Antibody mutations against a DksA/TraR zinc finger protein

The target is a zinc finger DksA/TraR C4-type domain-containing protein from a Gammaproteobacteria bacterium.

Target (residues unprefixed): MEKLSNQQLAAIRKRLLQLEKNLSQQMEINRDAASIVALDQTSVGRVSRMGAIQQQSIALSTRRKTCLRLKRVQDALRALADNGYGFCEQCNELIAFERLLARPEANLCISCQNHADTKT

Starting Fv (heavy chain H:, light chain L:, each numbered sequentially): VH: EVQLVESGGGLVQPKGSLKLSCAASGFTFSSSFMNWVRQAPGKGLEWVARIKTKKIDYATYYADSVKDRFTISRDDSQSMLYLQMNNLKTEDTAMYYCVRDIKFNPSTGKPLELQYWGQGTLVTVSA VL: DIQMTQSTSSLSASLGDRVTISCRASQDIEDRLNWYQQKPDGTVKVLIYYASNLLSGVPSRFSGSGSGTDYSLTISNLEQEDIATYFCQQKQGGRWTFGGGTKLEIK

Here is the predicted structure of the unmutated complex.
């Protein structure tokens, strides 16, 4: 597996910058939806309160996932600037270009990512 | 047998310079990510710098506290790791450890080579 | 940068006790957390990687747990050799960050 070309790195950088912009916009849209919902039970049944709690839980989970992905995108942009992009942080091997094209923020090869996702 | 032997520590005045060395043996040095970690007397561990391999153009990383003052480098033909420390400050006083990172198997993602620490070399920065 | 906080700097326990050491990250670190042991003689080794996986040769009385920002190291059936300082450490973006450490002592 060969190092990424300058053209491949430029394409990846463009995708990362676009993704950073999109994720930043998602963080802005999600801000108010993730706020703690004040619940008043004086005039509304339990079903309505449970629906509101569920919607807040979904919004908080979505915000957390977006924030995490944004951080990985920013780390990838830093790695590009430091000439360290495209290598697995654990095994030191090149990450396949097809994987980076699909997930340019990836910092682990598929084997190391699978192991990290598997708990013993 | 894996060995990491640091040297070059000593007493130095503020704004002075010092170069630390780490001699490695017992493993394939050129394929390992290498680090410097320090510990000030009575304090916790602080990562200082990291250098990757030739495959990654020897990419380097620095803690903010030492960036632009310290330079990590390696000589794979001699199995040596270095830390050039310039413009030293009293807060740089610490035991400095040469550390080989865990190496993971690229096929399984599981540990292949364990992390290994040297005995350390003491740097004292005092007026 | 990511900050790692171990709110307890010192902990005393009796032999045979179950001890839990906490570590909090300033952001989600995706289980990319190691636990380290530093013996009184200065010897350092990694006990746990990816938050919960024991490295080879580490006694099974050590276990790691947690996710997101909150992680714990548990030592069951505390033994004399477990007297040490324990550090959490994260690795993300090519950088390492250690927690401040928790010194474990026997009563």
């Amino acid at each position: 597996m060969e190092k990424l070309s300058n053209q491949q790195l430029a394409a990846i950088r463009k995708r990362l910058l676009q993704l950073e912009k999109n994720l930043s916009q998602q963080m802005e849209i999600n801000r108010d939806a993730a706020s703690i919902v004040a619940l008043d039970q004086t005039s509304v049944g339990r079903v309505s309160r449970m629906g509101a709690i569920q919607q807040q839980s979904i919004a908080l989970s979505t915000r957390r996932k977006t924030c995490l992905r944004l951080k990985r995108v920013q780390d990838a942009l830093r790695a590009l600037a430091d000439n360290g992009y495209g290598f697995c942080e654990q095994c030191n091997e090149l990450i396949a270009f097809e994987r980076l094209l699909a997930r340019p923020e990836a910092n682990l090869c598929i084997s190391c990512q699978n192991h990290a996702d598997t708990k013993t | 047998e894996v060995q990491l032997v640091e040297s070059g520590g000593g007493l130095v005045q503020p704004k002075g310079s010092l170069k630390l060395s780490c001699a490695a043996s017992g493993f394939t040095f050129s394929s390992s990510f290498m680090n410097w970690v320090r510990q000030a007397p009575g304090k916790g561990l602080e990562w200082v710098a990291r250098i990757k391999t030739k495959k990654i153009d020897y990419a380097t990383y620095y803690a903010d506290s030492v960036k632009d003052r310290f330079t990590i480098s390696r000589d794979d033909s001699q199995s040596m790791l270095y830390l050039q420390m310039n413009n030293l400050k009293t807060e740089d006083t610490a035991m400095y450890y040469c550390v080989r990172d865990i190496k993971f198997n690229p096929s399984t993602g599981k540990p292949l080579e364990l992390q290994y620490w040297g005995q350390g070399t003491l740097v004292t920065v005092s007026a | 940068d990511i900050q790692m906080t171990q709110s307890t700097s010192s902990l005393s326990a009796s032999l045979g006790d179950r001890v839990t050491i906490s570590c909090r990250a300033s952001q989600d670190i995706e289980d990319r957390l190691n636990w380290y042991q530093q013996k009184p003689d200065g010897t350092v080794k990694v006990l746990i990687y990816y938050a919960s996986n024991l490295l080879s040769g580490v006694p099974s009385r050590f276990s790691g747990s947690g996710s997101g920002t909150d992680y714990s190291l548990t030592i069951s059936n505390l033994e004399q050799e477990d007297i040490a300082t324990y550090f959490c450490q994260q690795k993300q973006g090519g950088r390492w960050t250690f927690g401040g450490g928790t010194k474990l002592e026997i009563k």

Every structure and every effect on binding described here is a computational prediction, not a measurement.

1. What does Q to W at position L:27 do? It is predicted to stabilize the complex, and this becomes the working design. In CDR-L1, glutamine rests against K71, whereas tryptophan lies against C67, a nonpolar neighbor that may suit its ring. CDR-H3 contacts also shift, so the gain may not be purely local.

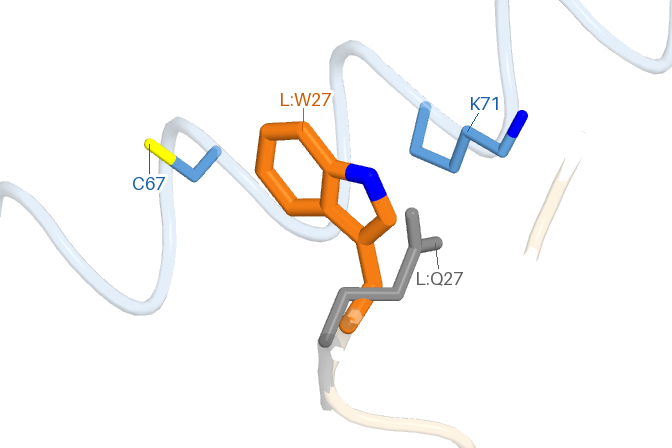
Q to W at position L:27 near C67 and K71, with the old side chain gray, the new one orange and target residues blue. The close-ups each come from a single predicted structure, whose polar contacts are dashed; the discussion ignores those that don't recur across predictions.

2. Does L to K at position H:112 matter? Computed binding stays about level, and the working design keeps leucine. Neither side chain at this CDR-H3 position makes lasting contact with the target.

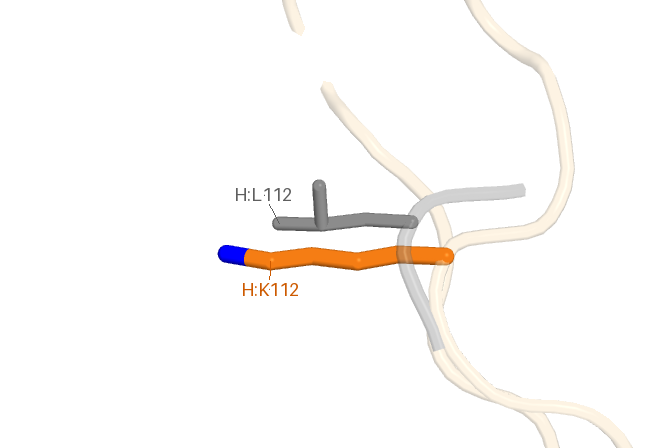
L to K at position H:112, with no target residue near enough to draw.

3. How does G to R at position L:93 fare? It ties in silico and is not kept. The CDR-L3 arginine retains the backbone hydrogen bond to E89, reaches D75 and R78, and forms a salt bridge with D82. Repulsion from R78 and loss of the salt bridge between L:D1 and R78 may cancel those gains.

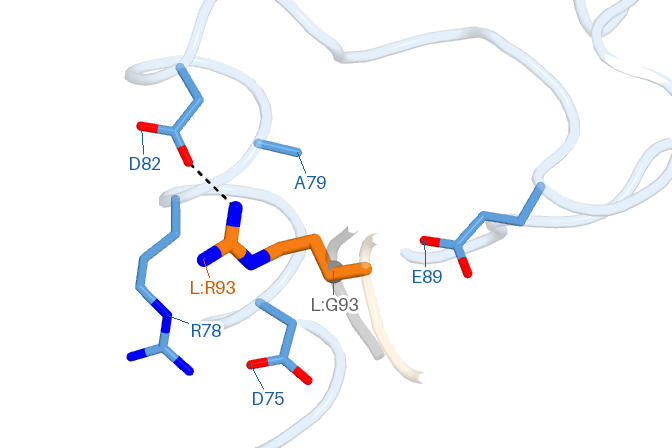
G to R at position L:93, with D75, R78, D82 and E89.

4. What about G to Y at position L:93? Computed binding hardly moves, so glycine stays. Tyrosine meets A79 but gives up the backbone hydrogen bond to E89, and contacts elsewhere lapse, suggesting an even trade.

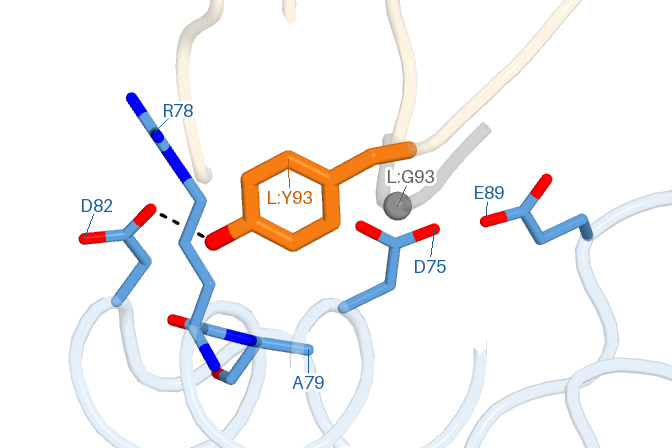
G to Y at position L:93, with A79 and E89.

5. What comes of pairing S to D at position H:107 with G to S at position L:94? The pair is expected neither to help nor to hurt, and is set aside. In CDR-H3, aspartate preserves the backbone hydrogen bond to H115. In CDR-L3, serine hydrogen-bonds to E89, which glycine only grazes, while H:R50 and H:K52 gain salt bridges to E89. These added contacts leave the flat result unexplained.

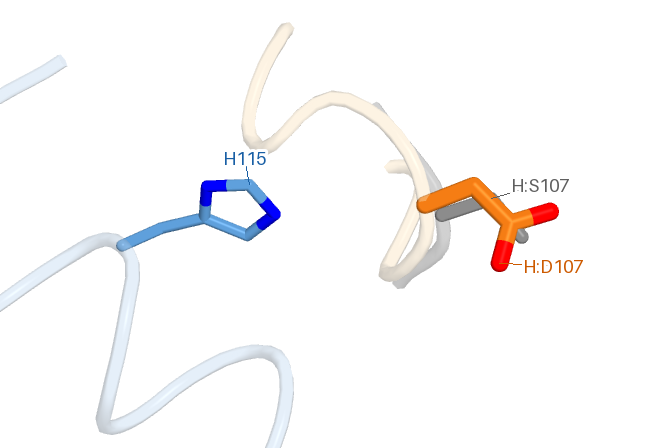
S to D at position H:107, beside H115.

6. How does a design with K to R at position H:103 and Y to R at position L:50 compare? It outperforms the working design in silico, and both mutations carry forward. In CDR-H3, arginine settles against C91 and N92, which lysine only brushes. In CDR-L2, tyrosine's packing against Q90, A116 and K119 gives way to hydrogen bonds with Q90 and the T120 backbone. Arginine's reach and hydrogen-bonding ability may suit these loops, but neither mutation can be credited alone.

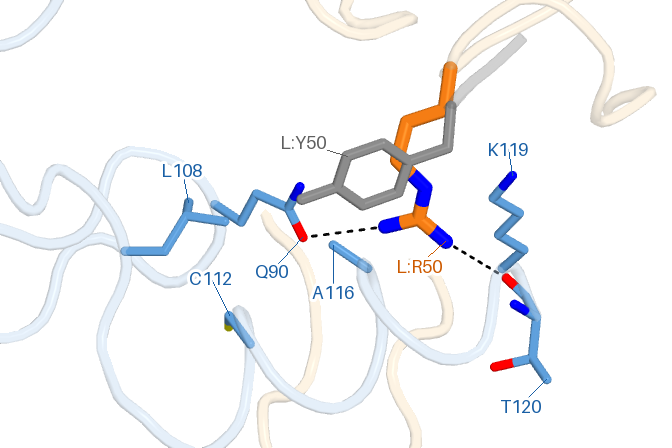
Y to R at position L:50, with Q90, A116, K119 and T120.

7. What follows from K to L at position H:52? Computed binding goes up, and leucine joins the working design. Both side chains at this CDR-H2 position touch F87, but leucine probably covers the ring without the cost of burying a charge. The gain comes despite lost polar contacts to R78 and E89 elsewhere.

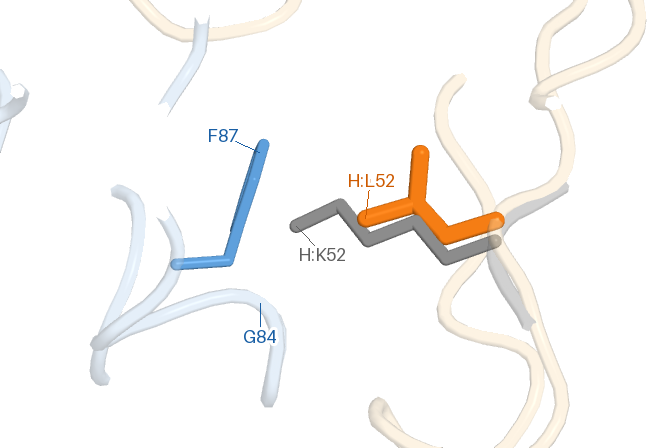
K to L at position H:52, near G84 and F87.

8. What is the effect of F to N at position H:33? It is predicted to destabilize the complex greatly and is dropped. The CDR-H1 phenylalanine lies against F87 and N92, while asparagine only hydrogen-bonds to N92. That bond seems a poor substitute for nonpolar contact with F87.

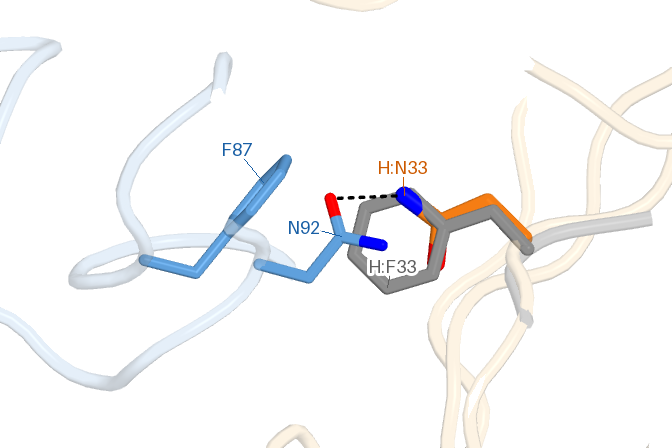
F to N at position H:33, with F87 and N92.

9. What happens with I to N at position H:56 plus P to E at position H:106? Computed binding goes down sharply, and neither is kept. Beforehand, the CDR-H2 isoleucine touches F87, and the CDR-H3 proline sits against C91 with a backbone hydrogen bond to H115. The mutant cannot be placed reliably on the target, so its contacts are unknown. Lost nonpolar packing or a loop loosened without proline could be responsible.

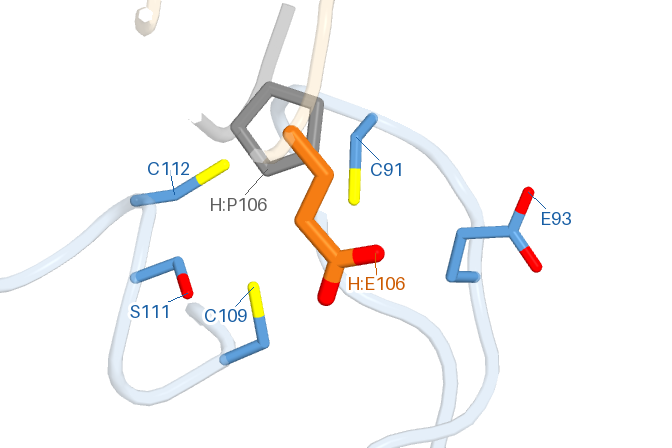
P to E at position H:106, with C91, E93 and S111.

10. Does S to T at position L:52 make a difference? Predicted stability is essentially unchanged, and serine remains. Neither residue at this CDR-L2 position engages the target consistently, so the extra methyl group presumably has little to act on.

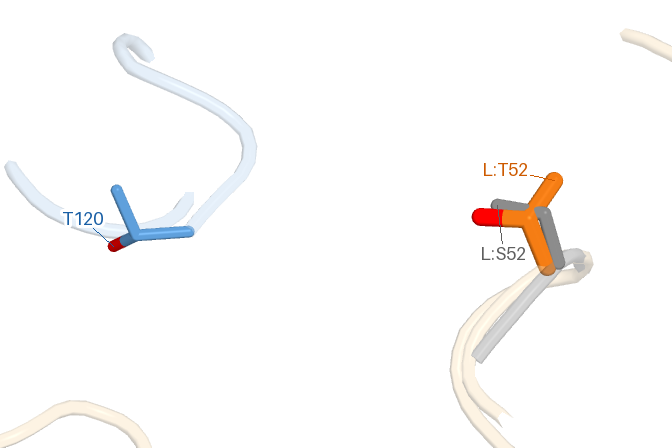
S to T at position L:52, with T120.

11. How does F to V at position H:33 turn out? It is expected to help, and the working design adopts it. Valine keeps the contact with F87 and lets go of N92, which gains a backbone hydrogen bond with H:S31. Meanwhile H:I56 reaches L94, and L:K91 bonds to the E89 backbone. Taken with design 8, this suggests that the position needs nonpolar character, and that less bulk lets neighbors settle closer.

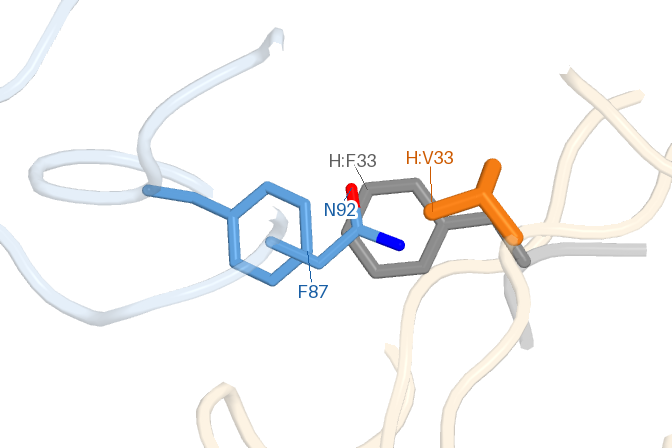
F to V at position H:33, with F87 and N92.

12. What do T to M at position H:53 and R to E at position H:103 do together? The design underperforms badly in silico and is discarded. Methionine in CDR-H2, like threonine, only skims the target. Glutamate loses arginine's packing against C91 and N92, perhaps because nearby E93 repels it. H:V33 also slips from F87 to N92, although H:Y61 gains contact with F87. The blame cannot be divided between the mutations.

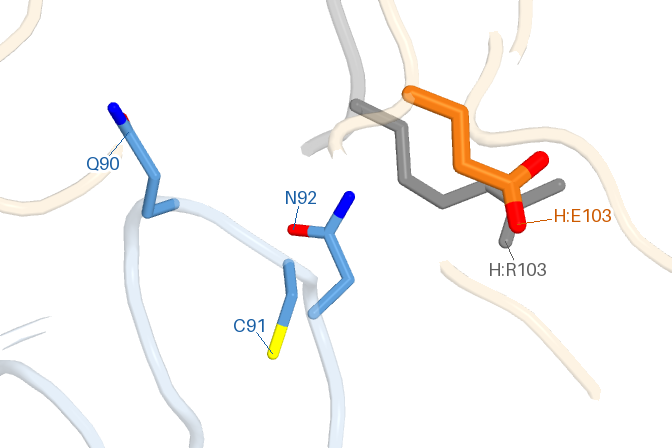
R to E at position H:103, with Q90, C91 and N92.

13. And T to S at position H:53 with R to I at position L:32? This pair is expected to hurt a great deal, so the working design stands. Serine loses threonine's faint contact with F87 and N92, and isoleucine in CDR-L1 cannot replace arginine's salt bridge to E89. The lost charge pairing is a plausible cause, but H:T53 also changes in design 12 and may matter more than its contacts suggest.

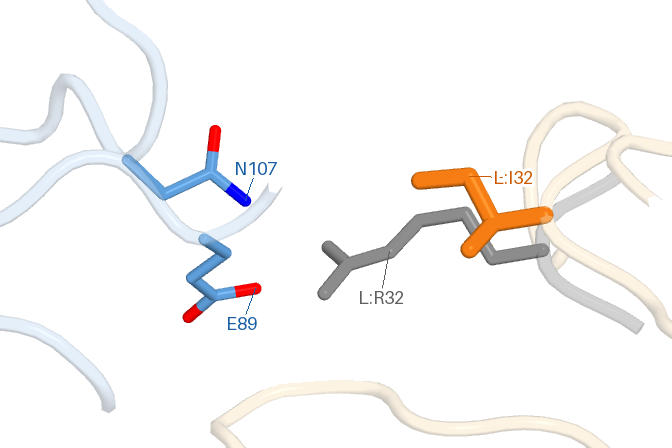
R to I at position L:32, with E89 and N107.

14. Where does S to K at position H:107 lead? Computed binding holds roughly steady, and serine is retained. The hydrogen bond to H115 survives, as it does with aspartate in design 5, which fits a backbone contact indifferent to the side chain. L:R32 and L:K91 lose their bonds to E89 at no evident cost, a caution against blaming design 13 on that salt bridge alone.

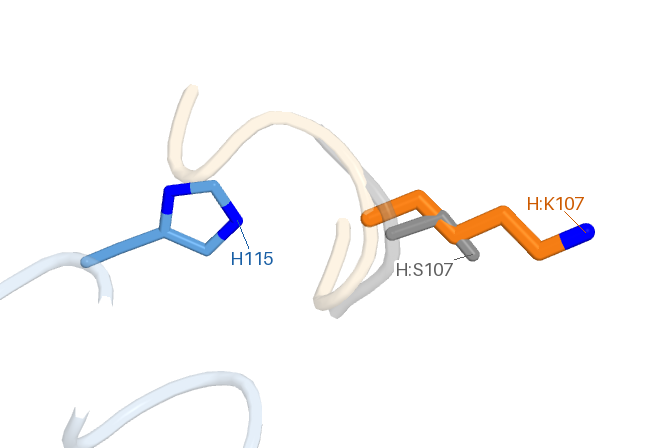
S to K at position H:107, beside H115.

15. What does I to R at position H:56 bring? It is predicted to destabilize the complex severely and is not adopted. Isoleucine nestles against G84, F87 and L94. Arginine still touches F87 and hydrogen-bonds to the G84 backbone, but leaves L94. H:V33 also parts from F87, H:K55 from L94 and H:S31 from N92, suggesting that a long, charged side chain unsettles the whole patch.

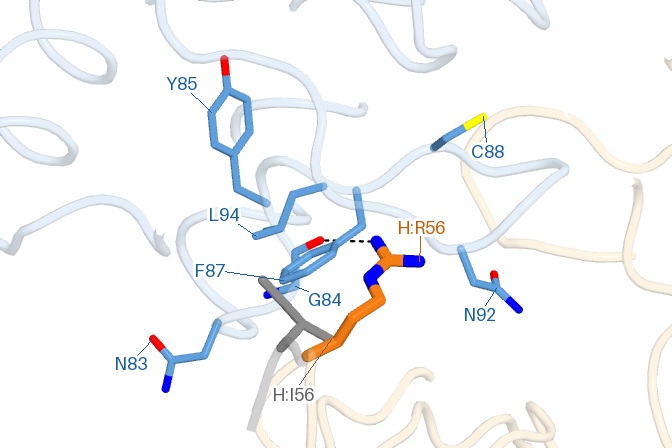
I to R at position H:56, with G84, F87, N92 and L94.

Design 11 is the best overall. It carries L:W27, L:R50, H:V33, H:L52 and H:R103, far outperforms the starting Fv in silico, and has a confidently predicted interface.

Its sequence: VH: EVQLVESGGGLVQPKGSLKLSCAASGFTFSSSVMNWVRQAPGKGLEWVARILTKKIDYATYYADSVKDRFTISRDDSQSMLYLQMNNLKTEDTAMYYCVRDIRFNPSTGKPLELQYWGQGTLVTVSA VL: DIQMTQSTSSLSASLGDRVTISCRASWDIEDRLNWYQQKPDGTVKVLIYRASNLLSGVPSRFSGSGSGTDYSLTISNLEQEDIATYFCQQKQGGRWTFGGGTKLEIK

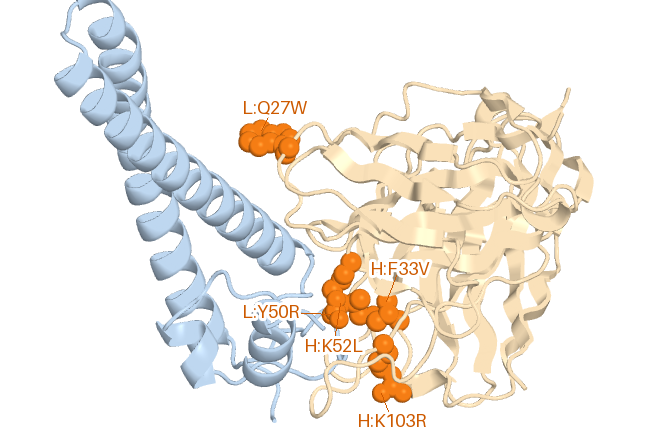
The whole final complex, with the target pale blue, the binder pale orange and side chains that differ from the start as orange spheres.

Against this target, the predictions most clearly favor compact nonpolar side chains around F87: valine at H:33, leucine at H:52 and isoleucine at H:56, which also reaches L94. Along Q90 to N92, they favor arginines at H:103 and L:50, introduced only as a pair, alongside packing from H:F104 and H:P106. In CDR-L1, they favor tryptophan at L:27 against C67. The best design also has complementary charges, mostly untested individually: H:K55 with E93, H:D57 with K3, L:D28 with R64, L:E30 with R72, L:D31 with K119, L:R32 with E89 and L:R95 with D82.

The mutations tried at H:107, H:112, L:52, L:93 and L:94 offer no predicted gain, even where they add contacts. The predictions argue against polar or charged replacements in the cluster around F87. Less certainly, since the evidence comes from paired mutations, they also disfavor glutamate at H:103 or H:106 and replacing H:T53 or L:R32.